# A minibinder against sulfate adenylyltransferase subunit 2

## The starting design and how it sat

Our starting point was a three-helix minibinder of 81 residues, modelled against sulfate adenylyltransferase subunit 2. Every structure and outcome here was computed, with nothing measured in a laboratory.

Target sequence: MPTQLSHLAALEAESIHIIREVAAEFERPVLLFSGGKDSAVMLRLAEKAFAPARLPFPLMHVDTGHNFAEVLDYRDRRVAELGAQLVVASVQESIDAGRVVEETGPRASRNRLQTVTLLDAIAAHGFDAVFGGGRRDEEKARAKERVFSFRDDFGQWDPKNQRPELWSLYNGRHRKGEHIRVFPLSNWTELDIWQYVAEDGVELPSIYYAHHRPVVARDGMWLAVTPFLTLLDGEVPEERLVRFRTVGDATCTGAVESSAATLEAIIAETAASTVTERGATRADDRISEAGMEDRKREGYF

Starting binder: SDDDEELEEEIITLVYAINKLKEKAGFPSVPQPANPEELKQFLKDVLEEFGLDDLDPDEVDFNDPEAVIRFLRKIIRRLRQ

Folding the sequences together gives this model.
């Protein structure tokens, strides 16, 4: 009988192996930790990779200043539980220093400002390997990115040096100021993430589960009413039973109407939504394209 | 929409690189351009600072992110010698 691992056990083993190898081969790794479900699973895998020892590298959050309070509370609690070092790379500080210009208007977002803050923090701390929670199933334009992405000393993706299966060459080719991006979850799907959360008992921010909160309908999605959101004329907040499928900047992260308050219900909803969502994603893309046209006019860079 | 966000991130990264190359050459860096109009002006200024008279931002469709990326990469290649 051939040796077989369950699908999740094989994904887990691969991800842990990647995390261990990078920590062994690089001097100053860092793990990006936003508090989203992907970063939560990545952190759990890192914890397993080095248990019972503490993590041999810091965590970093590129903090826009527009996070859900529940997410920041979760982030800080997990850092404290692990006794980990947290580096907060502040977008607000980048704005204050004049390195980026904050968008204006009711559709303003800080999402595009994060890249400068991230690159400055990598340079300032001398990080040579950066773990990110990105998955191939969510990144069509980056489908050719692999587990490893080589970045030059200016942070640019370098297609000429993409050799993800050649681990032993890193020591001879790593230059000061260069870093690699590492994606331990590259082969995971959204459903794999949820199933792993359920099987391993991974704690997530509360907003992933159904709860009541005030929202407004805008551009085909439900936006949470927060201090960071400027309401448009005619927008009236409504209490709705919602959850978040993805956690990001509070001003542009849409909730879905859902009663799924358990992981079992979320898994069932995600499985059904994946089939439906290919068709619905195109409809949502048309609505998003209208929103993207507005963003292109206001600061598409 | 995920493709558009990735193209925007690449543009931001390439502009960041140009700003670092400006600093290395002794020119002042400027804040990250916030829109296509500011990006076009930024590139005109960079081309003037470095004497790259053969490159013209007016010939680039700034509504086409892939064309913008190609132009930015061309500029970076020229700045690196």
């Amino acid at each position: 009988m051939p040796t077989q691992l369950s699908h999740l056990a094989a994904l887990e083993a691969e991800s842990i192996h990647i995390i261990r190898e990078v920590a062994a081969e690089f001097e100053r790794p860092v793990l990006l930790f936003s508090g989203g479900k992907d970063s939560a699973v990545m952190l759990r895998l890192a914890e397993k990779a080095f248990a019972p020892a503490r993590l041999p590298f810091p965590l970093m959050h590129v903090d826009t200043g527009h996070n859900f309070a529940e997410v920041l509370d979760y982030r800080d609690r997990r850092v404290a539980e692990l006794g980990a070092q947290l580096v907060v790379a502040s977008v607000q500080e980048s704005i204050d220093a004049g390195r980026v210009v904050e968008e204006t208007g009711p559709r303003a977002s800080r999402n595009r400002l994060q890249t400068v803050t991230l690159l400055d923090a990598i340079a300032a701390h001398g990080f040579d390997a950066v773990f990110g929670g990105g998955r191939r199933d969510e990144e069509k334009a980056r489908a050719k990115e692999r587990v490893f992405s080589f970045r030059d000393d200016f942070g640019q993706w370098d297609p000429k040096n993409q050799r993800p299966e050649l681990w032993s060459l890193y020591n001879g080719r790593h230059r000061k100021g260069e870093h690699i991006r590492v994606f331990p979850l590259s082969n995971w799907t959204e459903l794999d993430i949820w199933q792993y959360v359920a099987e391993d008992g991974v704690e997530l921010p509360s907003i992933y589960y159904a709860h009541h909160r005030p929202v407004v309908a805008r551009d085909g999605m439900w936006l949470a009413v927060t201090p960071f959101l400027t309401l448009l004329d005619g927008e009236v907040p409504e209490e709705r039973l919602v959850r978040f499928r993805t956690v990001g900047d509070a001003t542009c992260t849409g909730a879905v109407e859902s009663s799924a308050a358990t992981l079992e219900a979320i898994i069932a909803e995600t499985a059904a939504s994946t089939v439906t969502e290919r068709g619905a994603t195109r409809a949502d893309d048309r609505i998003s394209e209208a929103g993207m046209e507005d963003r292109k006019r206001e600061g598409y860079f | 929409s995920d493709d558009d966000e990735e193209l925007e991130e690449e543009i931001i990264t390439l502009v960041y690189a140009i700003n670092k190359l400006k600093e290395k050459a002794g020119f002042p860096s400027v804040p990250q351009p916030a829109n296509p109009e500011e990006l076009k002006q930024f590139l005109k200024d960079v081309l003037e600072e470095f004497g790259l008279d053969d490159l013209d931002p007016d010939e680039v469709d700034f509504n086409d992110p892939e064309a913008v990326i190609r132009f930015l990469r061309k500029i970076i290649r020229r700045l690196r010698q």

Helix 1 supplied most of the contacts. Its I12 and Y16 lay along the target helix running from R112 to D120, while its A17, K20 and L21 gathered around target F154. The following binder loop ran past target R99 and V101, and binder I11, P36, L39 and V68 met the target's aromatic tail, Y300 and F301.

## Around target F154 and the aromatic tail

We begin with L21->I, at a helix 1 leucine that rested against target F154. Predicted binding was about the same, and the starting design remained the current lead. Isoleucine reached F154 too, so either greasy side chain apparently served. Elsewhere, binder K20 lost its salt bridge to target D120, while binder E23 gained one to target R99.

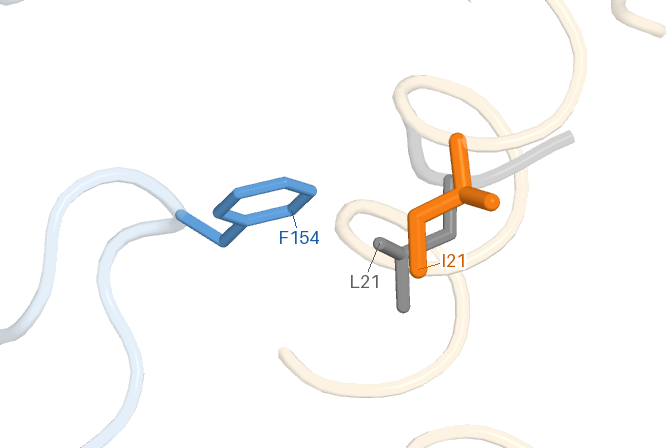
L21->I beside target F154, with the old side chain gray, the new one orange and target residues blue. The close-ups each come from a single predicted structure, whose polar contacts are dashed; the text counts only contacts that most of the models share.

Next came F62->M, at a loop phenylalanine that only grazed target Y300 and F301. The modelled interaction hardly moved, and the change was dropped. Methionine made no lasting target contact, which suggested that the ring had contributed little.

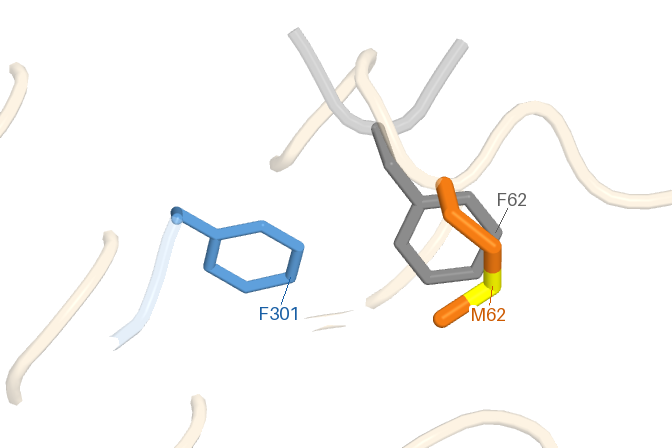
F62->M near target F301.

A34->N + N63->Y altered two loop positions together. Binder A34 had brushed target V101 and the tail from G299 to F301, while N63 had no consistent partner. This candidate was a better predicted binder and became the current lead. N34 hydrogen-bonded to the backbone of target V101, and Y63 lightly touched target K296. An amide suits exposed loop backbone, so that bond may have helped, but neither change was tried alone and the credit could not be assigned.

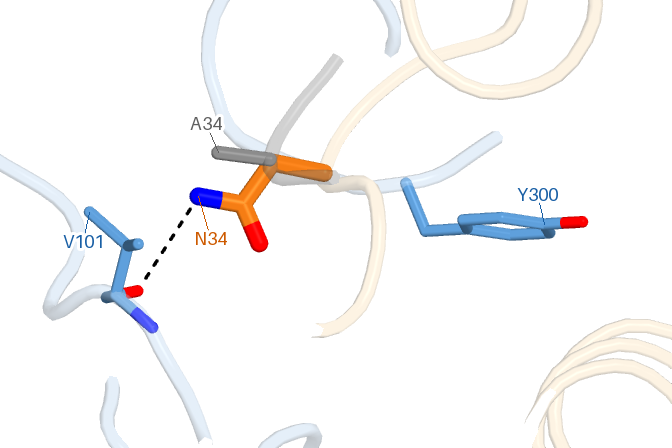
A34->N with target V101 and Y300.

## The target helix and the backbone of the tail

Y16->M replaced a helix 1 tyrosine that lay across target V116, L119 and D120, hydrogen-bonding to both the side chain and backbone of D120. Predicted binding was far weaker, so the tyrosine stayed. Methionine still reached V116 and L119 but lost D120, the pose shifted, and binder K20 lost its salt bridge. Binder E5 also came close to the like-charged target E139. A flexible, nonpolar chain probably could not replace a rigid ring that both covered the helix and positioned a hydroxyl.

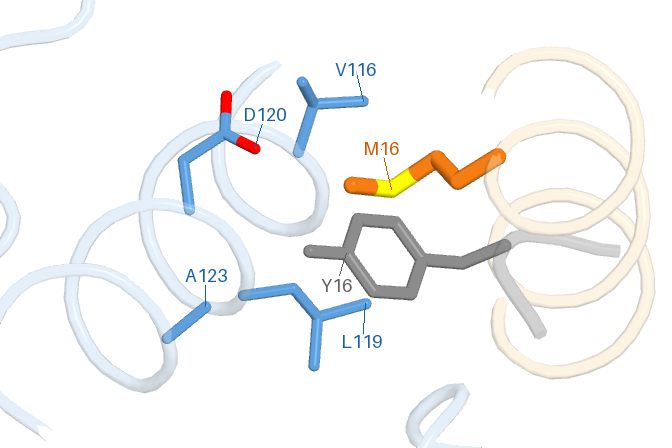
Y16->M with target V116, L119, D120 and A123.

At the start of helix 2, P36->K replaced a proline that sat against target F301. The modelled interaction got stronger, and this candidate took over as the current lead. K36 hydrogen-bonded to the backbone of target K296, G299 and F301, lay against Y300 and F301, and made a main-chain bond with G299. Binder D4 and L7 also reached F301, and the backbone of binder P33 bonded to Y300. Proline has no backbone NH to donate, so replacing it plausibly let the binder hold the tail through its main chain as well as through the long lysine.

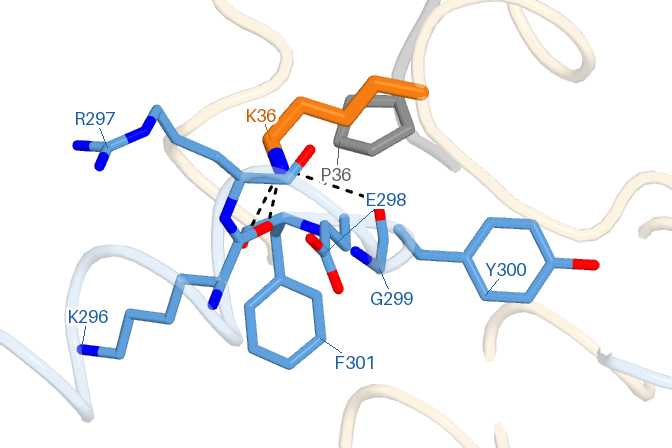
P36->K with target K296, R297, E298, G299, Y300 and F301.

Y16->M was then tried on this new background, where the tyrosine still covered target V116 and L119 and bonded to D120. The result was a far poorer predicted binder, and it was discarded. Methionine again kept only the hydrophobic contacts, and binder K20 again lost its bridge to D120. The added contacts at the tail evidently could not make up for losses on the helix.

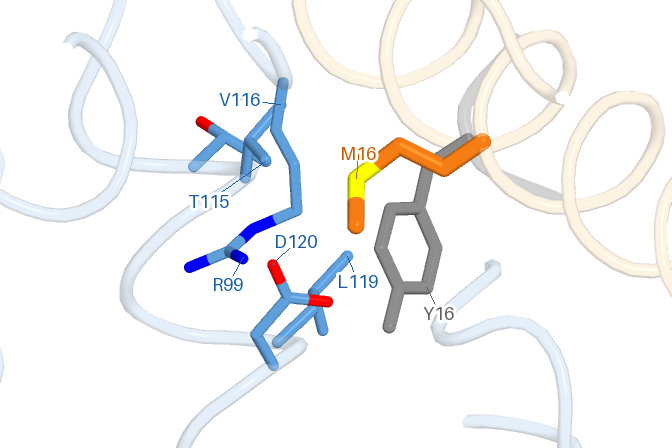
Y16->M with target R99, T115, V116, L119 and D120.

## Polar side chains along binder helix 1

K20->S changed the lysine that bridged to target D120, leaned on F154 and sat near the positive R99. Predicted binding stayed about level, and the current lead kept K20. Serine held the F154 contact without the bridge, and binder D4 slipped off target F301. Perhaps losing an attraction and a repulsion together roughly balanced out.

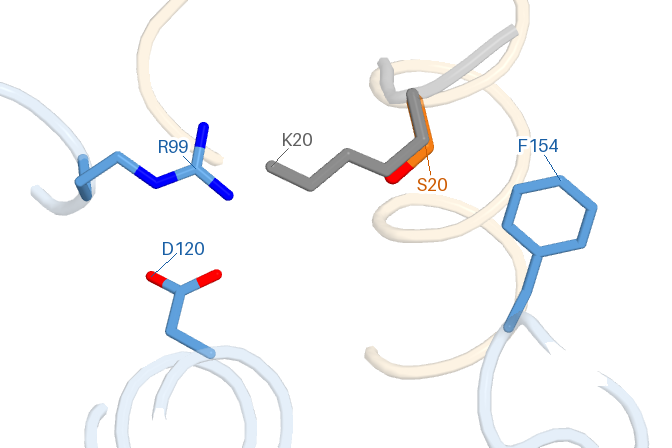
K20->S among target R99, D120 and F154.

K20->N put an amide in place of that same lysine, between target R99, D120 and F154. This was neither a better nor a poorer predicted binder, and it was not kept. Asparagine likewise retained only F154. Since both candidates gave up the salt bridge at little cost, its loss probably did not explain the methionine results at position 16.

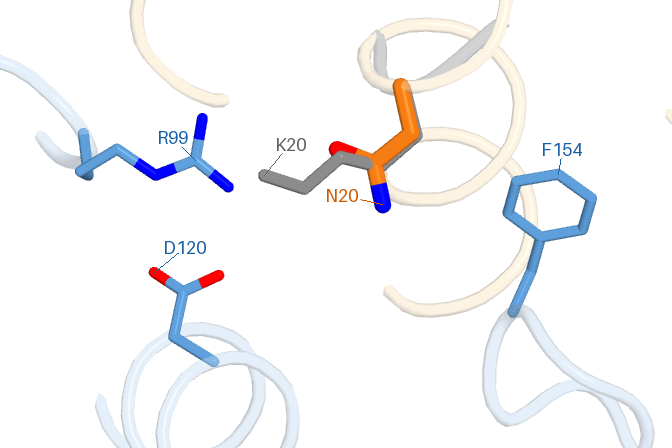
K20->N among target R99, D120 and F154.

Earlier in the helix, E6->K reversed the charge of a glutamate that touched target A141 and hydrogen-bonded to the backbone of R142. The modelled interaction was essentially unchanged, so E6 remained. Lysine kept A141 and formed a salt bridge with target E145, seemingly trading one polar contact for another of similar worth.

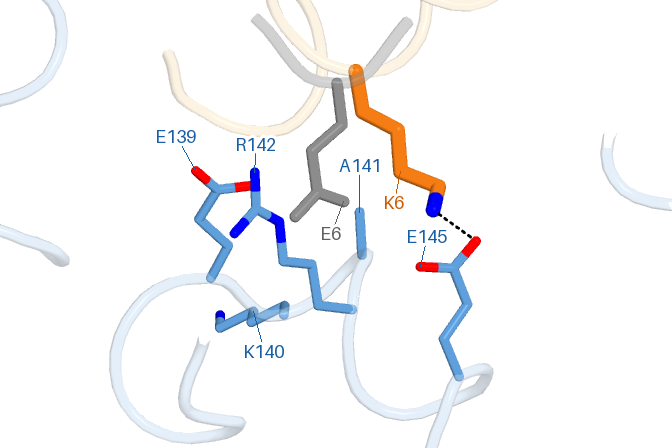
E6->K with target E139, K140, A141, R142 and E145.

Y16->R returned to the tyrosine lying over target V116 and L119 and bonded to D120. The change was predicted to destabilize the complex greatly and was rejected. Yet arginine touched V116 and L119, bonded to the L119 backbone and formed a salt bridge with D120. Elsewhere, binder K36 lost a bond to the backbone of target G299. These contacts did not readily explain so large a drop. Taken with methionine, the result suggested that the site favored tyrosine's flat, rigid shape, and that a complementary charge was no substitute.

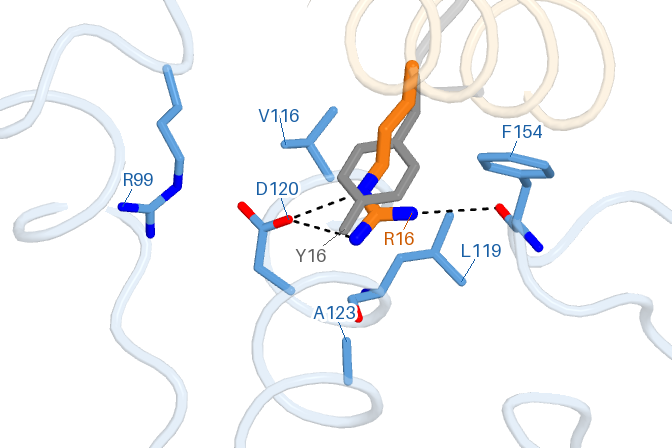
Y16->R with target R99, V116, L119, D120, A123 and F154.

## The binder's first connecting loop and N terminus

P33->D changed a loop proline whose backbone hydrogen-bonded to target Y300. Predicted binding was stronger, and D33 was carried into the current lead. The aspartate settled against target V101, and its neighbors found new partners: binder Q32 and N34 made main-chain bonds with target V101 and F301 respectively, and binder N35 met target Y300. Meanwhile, binder D4 and L7 left F301, and binder E8 no longer nestled against target R112. Removing proline's constraint may have let the loop fit both stretches of target backbone. No salt bridge pointed to a role for the new charge.

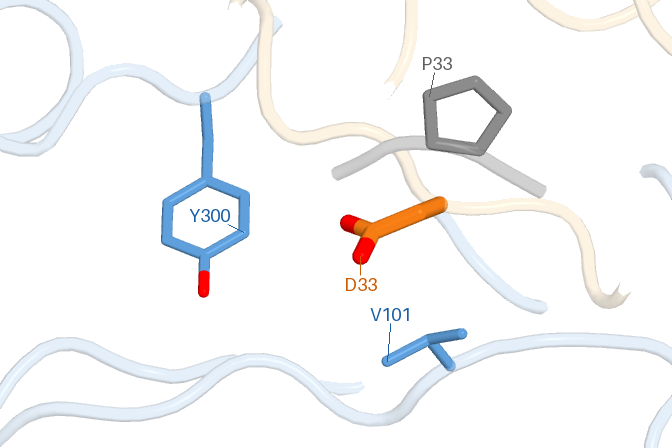
P33->D with target V101 and Y300.

S1->V altered the binder's first residue, which only skimmed target E289 and M292. It made no real difference to predicted binding and was left behind. Valine found no stable partner, as one might expect at a mobile chain end.

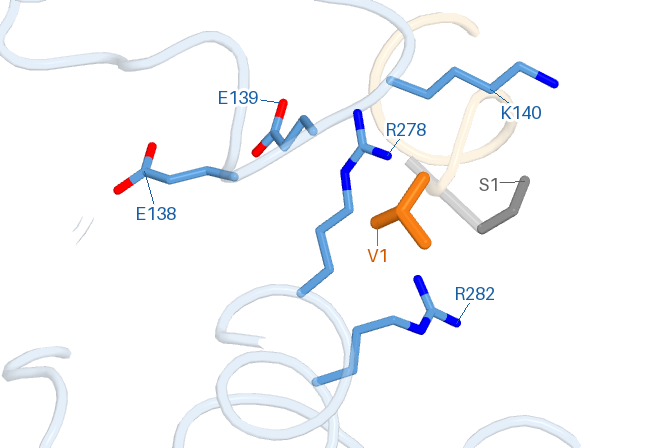
S1->V, with the old binder laid onto the new pose, near target E138, E139, K140, R278 and R282.

Back in the loop, N35->D replaced the asparagine resting on target Y300. The modelled interaction held roughly steady, and the current lead stood. Aspartate lost that contact, while binder E6 gained a salt bridge to target K144. Either the Y300 contact mattered little or the new bridge offset its loss.

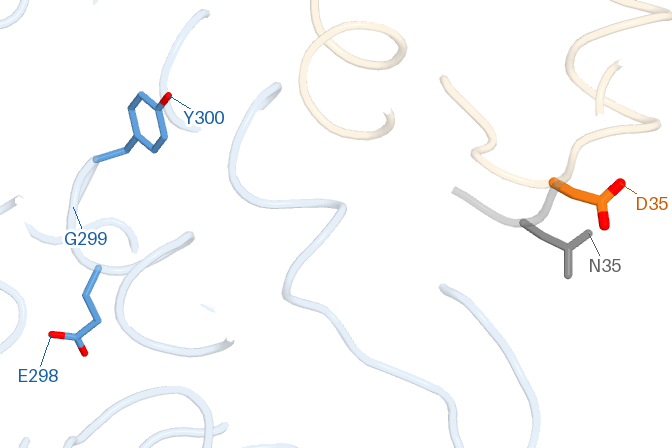
N35->D with target E298, G299 and Y300.

D2->R reversed a charge at the start of helix 1, in glancing contact with target E138. The candidate was about as good a predicted binder as the current lead, and was not adopted. Arginine also merely brushed E138, probably too loosely for opposite charges to help. Elsewhere, binder E6 approached the like-charged target E139, and binder N34 lost its main-chain bond to target F301.

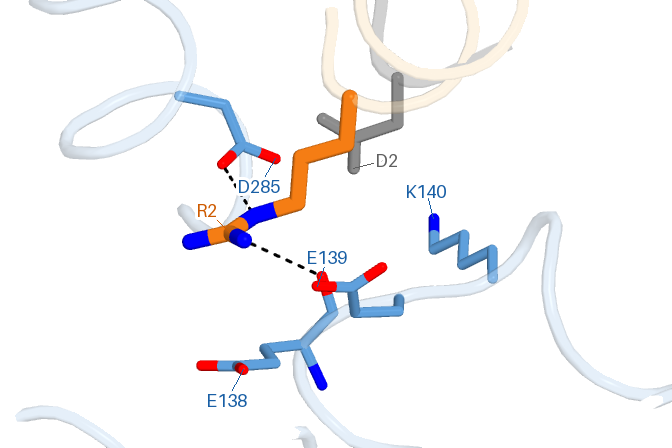
D2->R with target E138, E139, K140 and D285.

## The target-facing sides of helices 1 and 2

E6->L + L39->F combined a change at a glutamate, by then only just reaching target A141, with one at a helix 2 leucine seated against target F301. The modelled interaction got far weaker, and neither change was kept. L6 still grazed A141, but F39 had no regular target contact and the pose moved. Binder T13 and L14 left target Q156, and binder I12 left target R112, while T13 and Y16 made new contacts with target L119. The bulkier ring may have fitted poorly beside F301, although the pair of changes could not be disentangled.

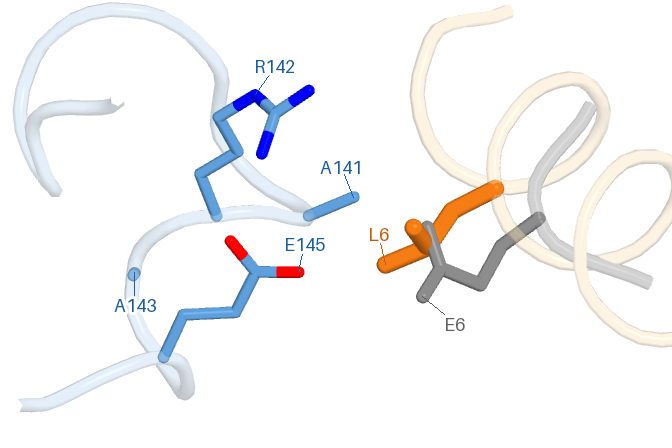
E6->L with target A141, R142, A143 and E145.

I12->W enlarged a helix 1 isoleucine that lay against target R112 and T115. It gave a poorer predicted binder, so I12 stayed. Tryptophan kept both partners and added target V100, L113 and V116, while binder P31 reached V100 and binder N34 reached target E103 and R112. The extra contacts did not explain the decline, though the large ring may have crowded the site. Touching more of the target was no guarantee of stronger predicted binding.

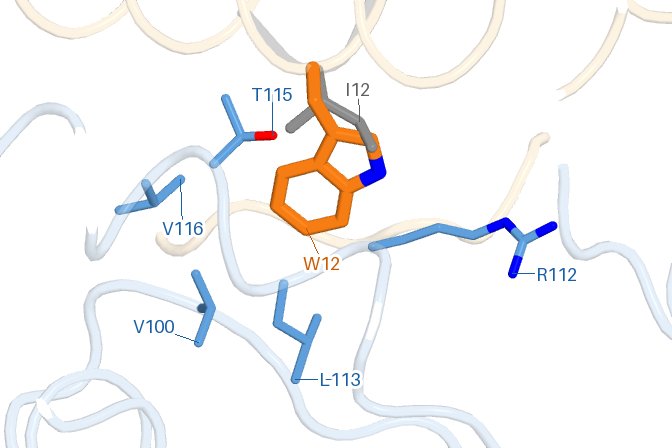
I12->W with target V100, R112, L113, T115 and V116.

## What this target wanted from a binder

The best design overall carried P33->D + A34->N + P36->K + N63->Y. It was a far better predicted binder than the start, with a confidently modelled interface.

Final binder: SDDDEELEEEIITLVYAINKLKEKAGFPSVPQDNNKEELKQFLKDVLEEFGLDDLDPDEVDFYDPEAVIRFLRKIIRRLRQ

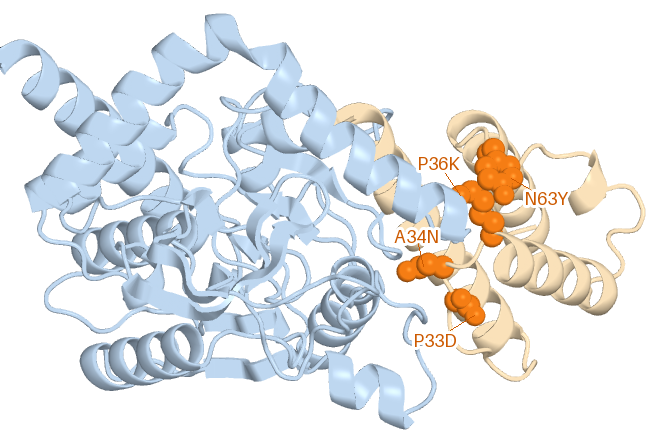
The final complex, with the target pale blue, the binder pale orange and side chains that differ from the start as orange spheres.

On the target helix, the predictions favored tyrosine at binder position 16, covering V116 and L119 and bonding to D120, and a compact isoleucine at position 12, against R112 and T115. They also favored a binder stretch from 32 to 36 that paired its backbone with target R99, V101, G299 and F301. There, aspartate at 33 and lysine at 36 each outdid proline, while N34 and Y63 were supported only as a pair.

Aliphatic side chains met the target's rings, with binder I11 and L39 at F301 and binder A17 and L21 at F154, though of these only L21 was varied alone. Positions 1, 2, 6, 20, 21, 35 and 62 tolerated the single changes tried, without gain. The predictions argued against methionine or arginine at 16, tryptophan at 12, and leucine at 6 combined with phenylalanine at 39. Overall, they favored keeping the fit of helix 1 while letting the following loop hydrogen-bond to the target's exposed backbone.